# Reading a minibinder interface on a phosphopantetheine-containing protein

The target is a phosphopantetheine-containing protein from Chamaesiphon, or possibly one domain of it. The site is mostly helical, and the binder is a 72-residue minibinder.

Target sequence: MTGTNDLTVMDTLKAILVGLGIPENTIAQDTLIHAHLGLDSVETVKLSLELKRQLDLDLKLGTRQDLTLAEICQMVVAPSPARSS

Starting binder: SNLAYFLERSRLIEAIREVVKKFKDDYRREIVSIIERIEDVDDLQMILDVSKNPKRSPKEIVSVIREILALQ

In silico complex, binder last:
């Protein structure tokens, strides 16, 4: 679906974070998952689970790696996904 | 590198066992059973991190650990 690339992925990611209780106005592309959002270990794992379920991204955020939302979005839209079905 | 990976996995399993010793027996035994089935050291690190979380009950912790296993 041609409209599901960067914008849809970022909107989905923001919706996941809002569902975890993160205020939408604190969420930006340069927001760091660990350093800026203050998620505890359980919330971090739940985010990883939703990334797999909703975006098919196998990213394990509980490994002390810190990423911006933009970096996560780039992992979803990397060249390996099919652009036409 | 296979030996280093095996040693890190073993270290994580032992760390998790130590942390969950204080949990009610049925939760502790379930967690121990699950971690022996986890090959990925990143998953084991996530399990250790949630098991150490002082703001969450063992019931919540076990629930999240079950979800980690389900994603294998």

The target offers a hydrophobic strip of Val42, Val45 and Leu49, bordered by Asp40, Ser41, Glu43, Lys46, Glu50, Lys52, Arg53 and Lys60. All structures and outcomes here are computed predictions, so real binding may differ. Each mutant carries replacements in the incumbent, the best binder so far.

## Asp49 to Glu and Arg56 to Leu

Binder Asp49 makes a backbone hydrogen bond with target Ser41. Binder Arg56, in a loop, forms salt bridges with target Asp40 and Glu43 and rests on Val42. Is this mutant predicted to bind more strongly than the starting design?

Result: No, far weaker. It has no reliable placement on the target, plausibly because leucine cannot pair with the two acids, though Glu49 may contribute.

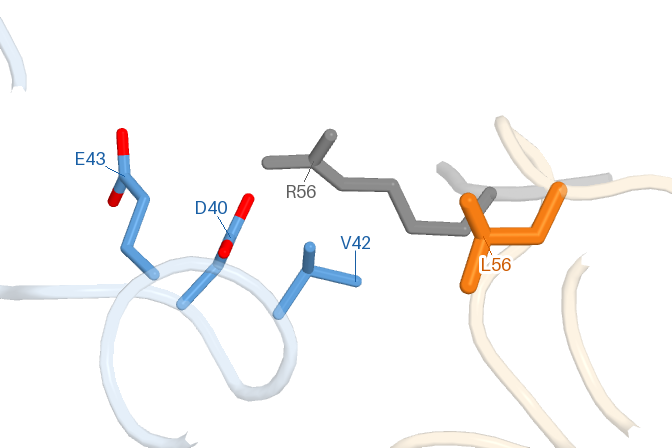
Arg56 to Leu beside target Asp40, Val42 and Glu43, with the old side chain gray, the new one orange and target residues blue. Dashes in these pictures mark polar contacts in a single prediction; the text goes by what most predictions agree on, which may be fewer bonds.

## Val50 to Leu and Pro54 to Lys

Val50, in binder helix 3, sits against target Ser41, Val42 and Val45; loop residue Pro54 has no lasting target contact. What is the expected affinity change?

Result: An increase, and both replacements are carried forward. Leu50 keeps the same partners, while Lys54 finds none. Binder Val64 gains contact with target Lys46, and binder Leu71 a backbone hydrogen bond with target Lys52. Leucine may fill the patch better, although its effect is not isolated.

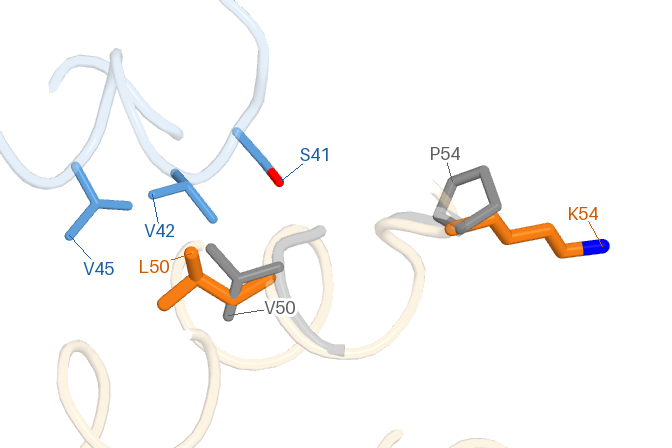
Val50 to Leu and Pro54 to Lys, with target Ser41, Val42 and Val45.

## Arg56 to His and Ile61 to Val

Binder Arg56 pairs with target Asp40 and Glu43, while Ile61, in binder helix 4, grazes target Val42. What do these replacements do to the modelled strength of the complex?

Result: They weaken it greatly, leaving no dependable bound arrangement. Histidine, shorter and mostly uncharged, probably cannot sustain arginine's salt bridges.

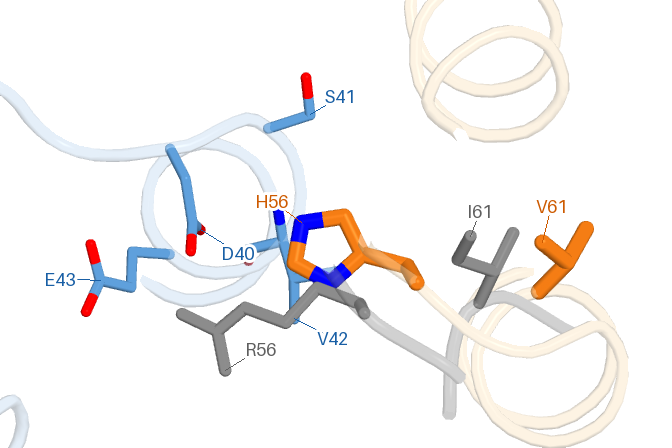
Arg56 to His and Ile61 to Val, with target Asp40, Ser41, Val42 and Glu43.

## Asp40 to Thr and Leu71 to Asp

The binder's loop residue Asp40 pairs with target Lys60. Its Leu71, in helix 4, touches target Leu49 and Arg53 and has a backbone hydrogen bond with Lys52. Is this pair predicted to improve binding, or to be a liability?

Result: Neither; it's neutral, and the incumbent stays. Thr40 loses the salt bridge, while Asp71 gains one with target Arg53 and keeps the Leu49 and Lys52 contacts. Loss and gain may cancel, or both may be small.

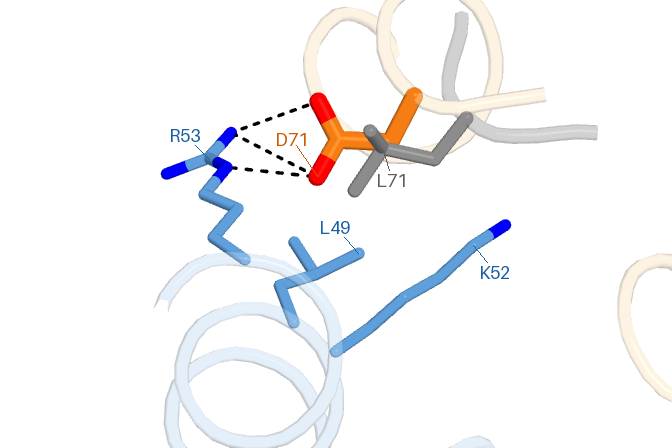
Leu71 to Asp beside target Leu49, Lys52 and Arg53.

## Leu50 to Phe and Glu60 to Thr

Binder Leu50 covers target Ser41, Val42 and Val45, and Glu60, in binder helix 4, pairs with target Lys46. Is this mutant a stronger predicted binder than the incumbent?

Result: No, much weaker, and its position is uncertain. The ring may be too bulky for the patch, and threonine gives up the charge that suited the lysine.

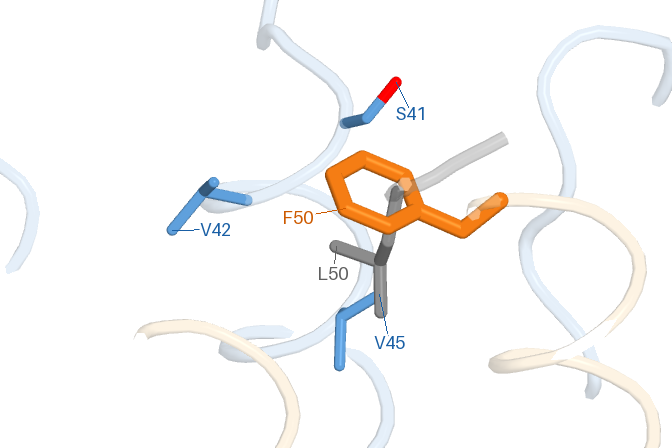
Leu50 to Phe beside target Ser41, Val42 and Val45.

## Met46 to Ser, Asp49 to Thr and Leu50 to Ile

Along binder helix 3, Met46 touches target Val45 and Lys60, Asp49 hydrogen-bonds with target Ser41, and Leu50 covers target Ser41, Val42 and Val45. What affinity change is expected?

Result: An increase, and all three replacements enter the incumbent. Ile50 keeps the same partners, Ser46 and Thr49 only skim the target, and binder Asn53 gains contact with target Val42. Binder Glu67 loses a salt bridge with target Arg53. Isoleucine's shape and a smaller residue at 46 may seat the helix better, but the credit cannot be divided.

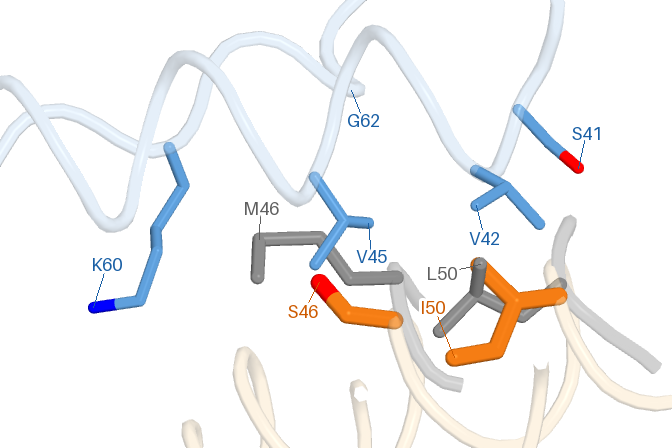
Leu50 to Ile and Met46 to Ser, with target Ser41, Val42, Val45 and Lys60.

## Asp40 to Ser and Ser46 to Ala

Binder Asp40 pairs with target Lys60, and binder Ser46 brushes target Val45. What do these replacements do to the predicted strength of the complex?

Result: Nothing notable, so neither is kept. Ser40 has no lasting contact, and Ala46 still brushes the valine. The lost salt bridge seems dispensable, perhaps because binder Asp43 also pairs with that lysine.

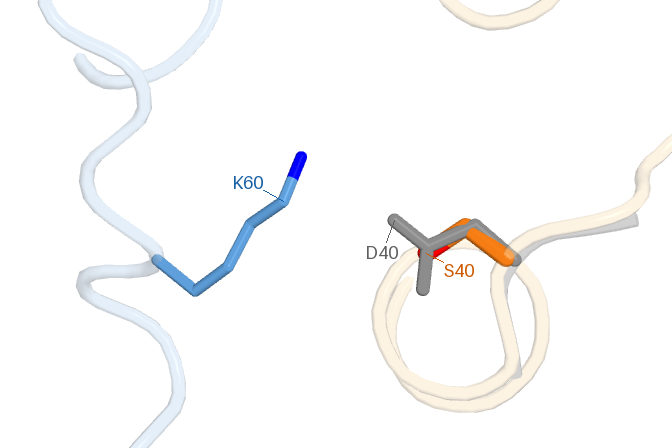
Binder Asp40 to Ser beside target Lys60.

## Ser46 to Met, Arg56 to Gln and Ile68 to Arg

In the binder, Ser46 skims target Val45, Arg56 bridges target Asp40 and Glu43, and helix 4's Ile68 lies on target Val45 and Leu49. Are these replacements expected to improve binding, or to be a liability?

Result: They're a severe liability. Met46 meets target Val45, but Arg68 loses it, and Gln56 retains only target Val42. Removing a charge from the acids and adding one over the hydrophobic strip could both hurt.

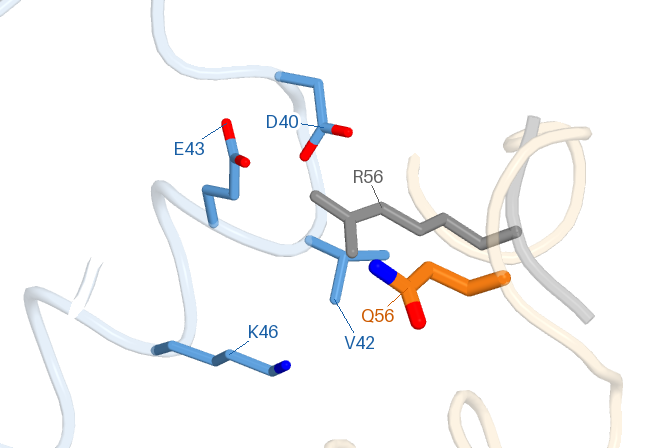
Arg56 to Gln beside target Asp40, Val42, Glu43 and Lys46.

## Ser46 to Lys, Asn53 to His and Val64 to Ala

The binder's loop residue Asn53 hydrogen-bonds to target Asp40 and Ser41. Its Ser46 grazes target Val45, and its Val64, in helix 4, contacts target Val45 and Lys46. Is this mutant predicted to bind more strongly than the incumbent?

Result: No, far weaker, with no trustworthy placement. Histidine may disrupt the hydrogen bonds and alanine offers less packing surface, but the three effects cannot be separated.

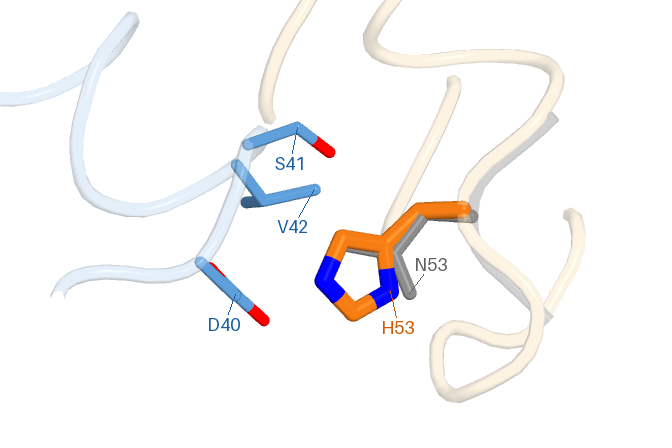
Asn53 to His, overlaid on the incumbent's pose, with target Asp40, Ser41 and Val42.

## Arg56 to Asn and Glu67 to His

Binder Arg56 bridges target Asp40 and Glu43. Glu67, in binder helix 4, rests on target Leu49 near the like-charged Glu50. What is the expected affinity change?

Result: A large decrease, and no convincing complex emerges. Short, neutral asparagine cannot make salt bridges, which probably outweighs any repulsion relieved at position 67.

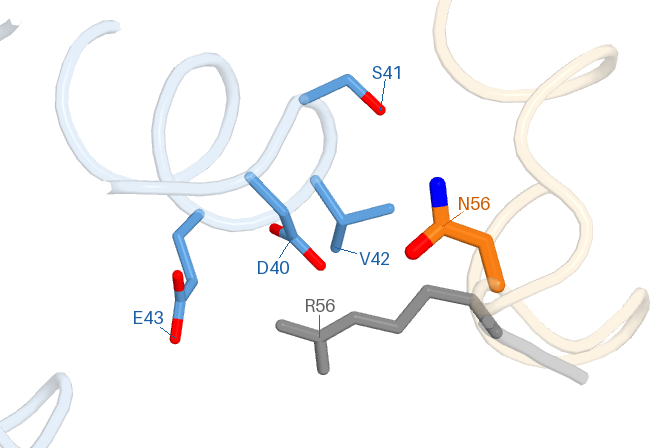
Arg56 to Asn, overlaid on the incumbent's pose, with target Asp40, Ser41, Val42 and Glu43.

## Ser46 to Val, Thr49 to His and Leu71 to Lys

Binder Ser46 and Thr49 lightly touch target Val45 and Ser41 respectively, while binder Leu71 contacts target Leu49 and Lys52. What do these replacements do to the computed strength of the complex?

Result: They weaken it sharply. Val46 and His49 make fuller contact with their partners, but Lys71 keeps only target Leu49. Repulsion from target Lys52 and Arg53 is a possible cause.

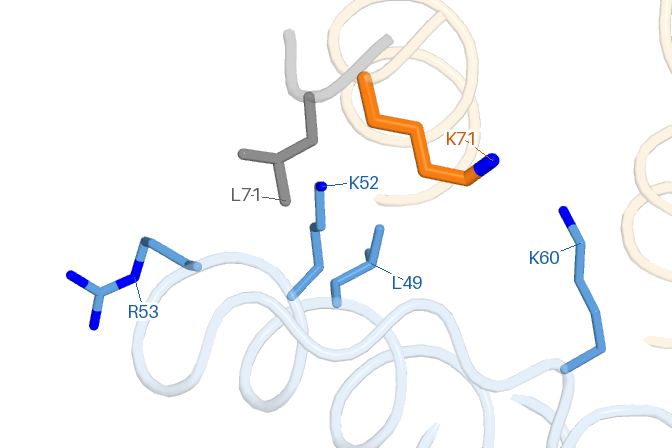
Leu71 to Lys beside target Leu49, Lys52, Arg53 and Lys60.

## Asn53 to Val and Leu71 to Ser

Binder Asn53 hydrogen-bonds to target Asp40 and Ser41, and binder Leu71 leans on target Leu49 and Lys52. Is this pair predicted to help binding, or to be a liability?

Result: It's a liability. Val53 merely brushes target Ser41 and Val42, and Ser71 keeps only the backbone hydrogen bond with target Lys52. Each probably has the wrong chemistry: valine's side chain cannot hydrogen-bond, and serine offers little hydrophobic surface.

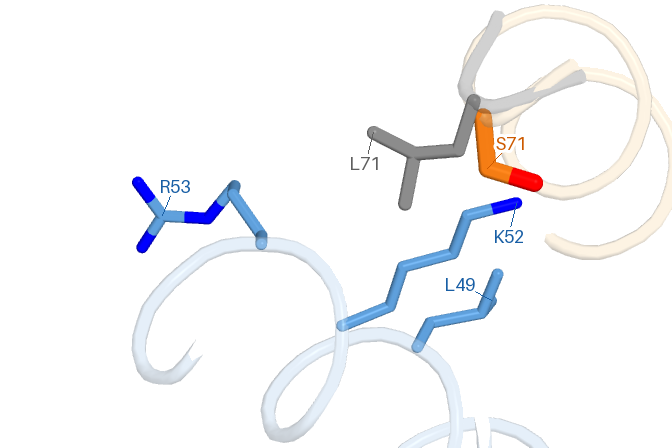
Leu71 to Ser beside target Leu49, Lys52 and Arg53.

## Asn53 to Tyr and Arg56 to Asn

Both binder residues contact target Asp40 and Val42; Asn53 also engages target Ser41, and Arg56 target Glu43. Is this mutant expected to bind more strongly than the incumbent?

Result: No, much weaker, and it cannot be placed with confidence. Changing both probably dismantles the loop's polar network around target Asp40.

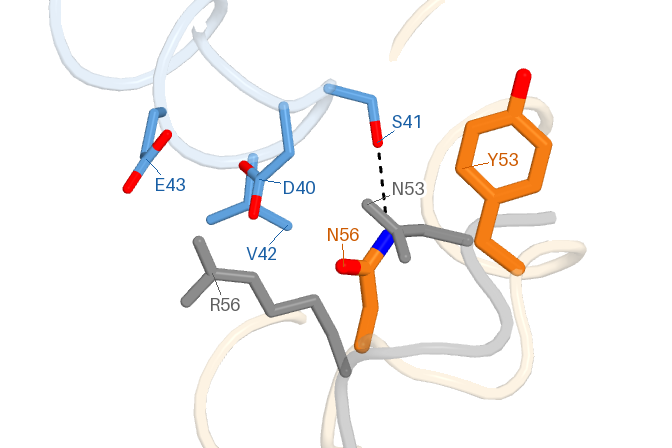
Arg56 to Asn and Asn53 to Tyr, with target Asp40, Ser41, Val42 and Glu43.

## Asp43 to Glu and Glu67 to Asp

Asp43, in binder helix 3, pairs with target Lys60, and binder Glu67 lies against target Leu49. What affinity change is expected?

Result: A decrease. Glu43 keeps its salt bridge, but binder Asp40 loses its own, and Asp67 scarcely reaches the leucine. The charges are unchanged, so side-chain length seems to matter.

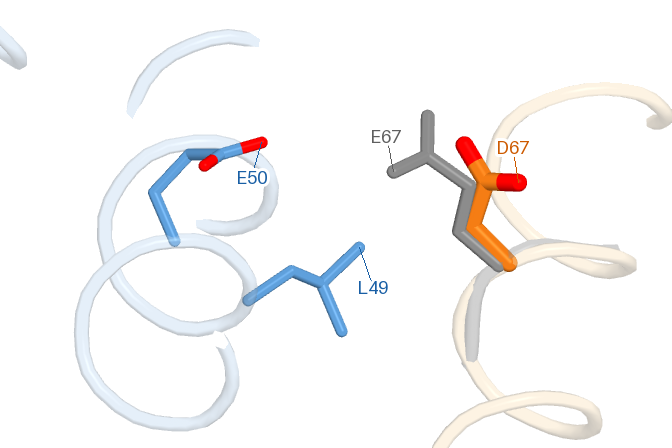
Glu67 to Asp beside target Leu49 and Glu50.

## Arg56 to Asn, Glu60 to Asp and Leu71 to Lys

In the binder, Arg56 pairs with target Asp40 and Glu43, Glu60 with target Lys46, and Leu71 touches target Leu49 and Lys52. What do these replacements do to the modelled strength of the complex?

Result: They weaken it greatly, leaving the binding geometry unresolved. Asn56 and Lys71 each appeared in earlier poor mutants, so the shorter acid at 60 cannot be judged.

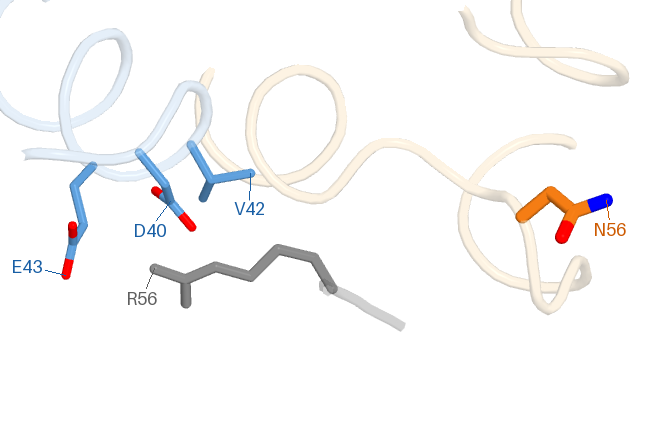
Arg56 to Asn, overlaid on the incumbent's pose, with target Asp40, Val42 and Glu43.

## Thr49 to Asp and Ile50 to Val

Binder Thr49 grazes target Ser41, and binder Ile50 covers target Ser41, Val42 and Val45. Is restoring both starting residues predicted to improve binding, or to be a liability?

Result: It's a liability. Asp49 regains its backbone hydrogen bond and Val50 keeps the same partners, but binder Asn53 leaves target Val42, and binder Leu71 loses its hydrogen bond. Valine, one carbon smaller, may underfill the patch.

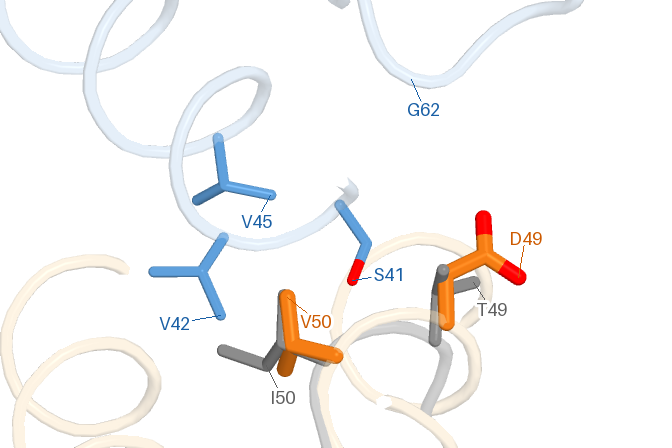
Ile50 to Val and Thr49 to Asp, with target Ser41, Val42, Val45 and Gly62.

## Asn53 to Trp and Glu67 to Leu

Binder Asn53 hydrogen-bonds to target Asp40 and Ser41, while binder Glu67 touches target Leu49. Is this mutant a stronger predicted binder than the incumbent?

Result: No, far weaker, with no well-defined docking. Leucine could suit its hydrophobic neighbour, so the likelier problem is bulky tryptophan standing in for a compact hydrogen-bonding residue.

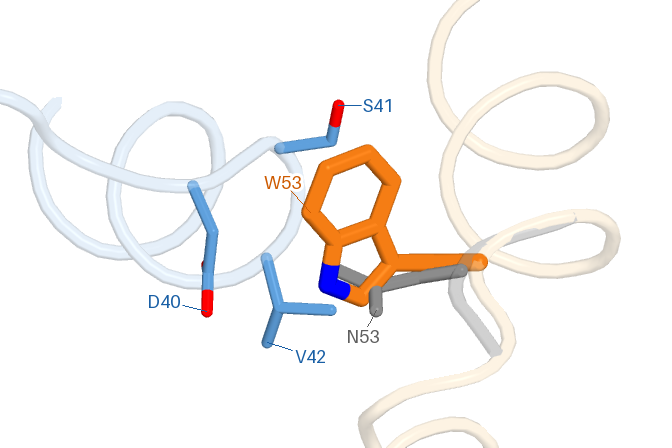
Asn53 to Trp beside target Asp40, Ser41 and Val42.

## Ile50 to Val and Glu67 to Ile

Binder Ile50 sits against target Ser41, Val42 and Val45, and binder Glu67 against target Leu49. What is the expected affinity change?

Result: A large decrease. Ile67 reaches target Val45 and Leu49, but Val50 retains only target Ser41, and binder Ile68 loses target Leu49. The binder may shift, gaining contact at 67 at the expense of more useful packing.

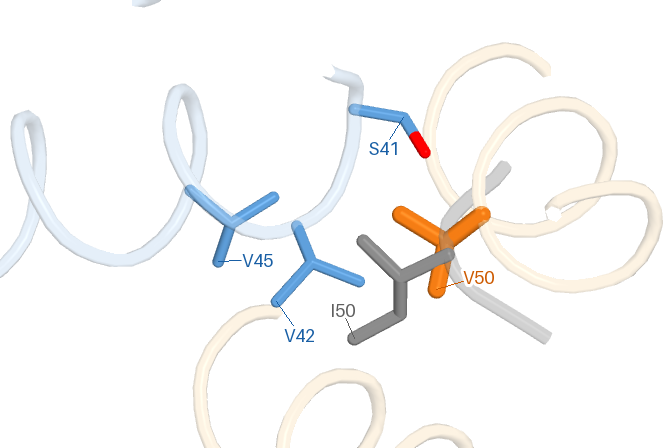
Ile50 to Val beside target Ser41, Val42 and Val45.

## Asp43 to Glu and Ile68 to Val

Binder Asp43 pairs with target Lys60, and binder Ile68 spans target Val45 and Leu49. What do these replacements do to the predicted strength of the complex?

Result: They weaken it greatly. Val68 reaches only the leucine, and target Lys60 pairs with binder Asp42 instead of positions 40 and 43. Even conservative changes in length appear able to unsettle this interface.

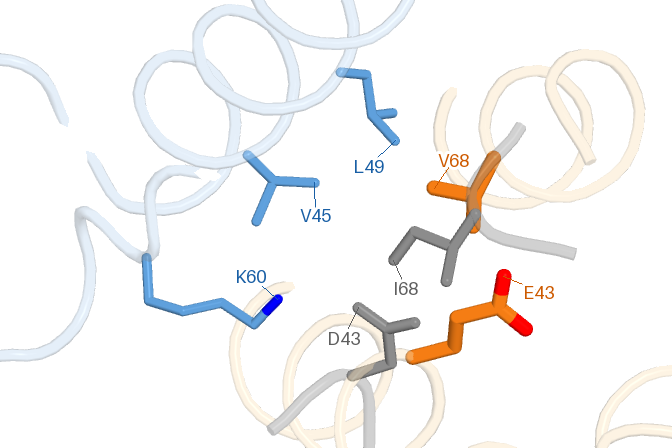
Ile68 to Val and Asp43 to Glu, with target Val45, Leu49 and Lys60.

## What this target wants from a binder

The best design carries Met46 to Ser, Asp49 to Thr, Val50 to Ile and Pro54 to Lys. It is predicted to bind far better than the start, with a confidently modelled interface.

Final binder: SNLAYFLERSRLIEAIREVVKKFKDDYRREIVSIIERIEDVDDLQSILTISKNKKRSPKEIVSVIREILALQ

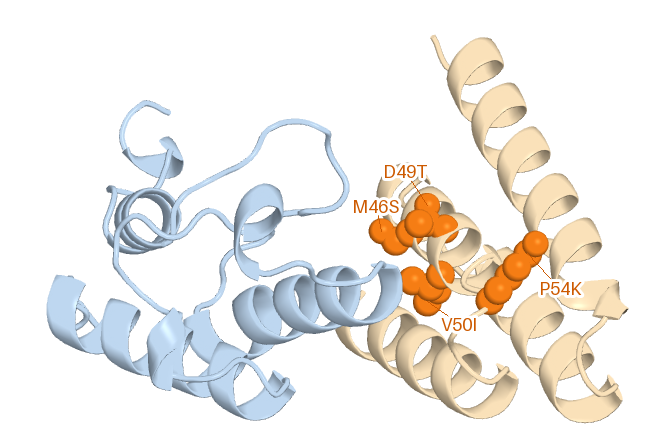
The final complex, with the target pale blue, the binder pale orange and side chains that differ from the start as orange spheres.

Replacements always came in groups, so preferences at single positions are inferences. The predictions favor a binder loop with Arg56 pairing with target Asp40 and Glu43, and Asn53 hydrogen-bonding to target Asp40 and Ser41. Every mutant that changed either fared worse.

Over target Val42, Val45 and Leu49, they favor closely fitted aliphatic side chains: isoleucine or leucine at binder position 50, supported by Val64, Ile68 and Leu71, although aspartate was tolerated at 71. At the binder's edges, they favor a small residue at 46, threonine at 49, Asp43 facing target Lys60, Glu60 facing target Lys46, and Glu67 reaching target Leu49. Binder Asp40 appears optional.

The predictions argue against aromatic bulk at binder positions 50 and 53, shorter side chains at 50 and 68, positive charge at 68 and 71, and the loss of Arg56.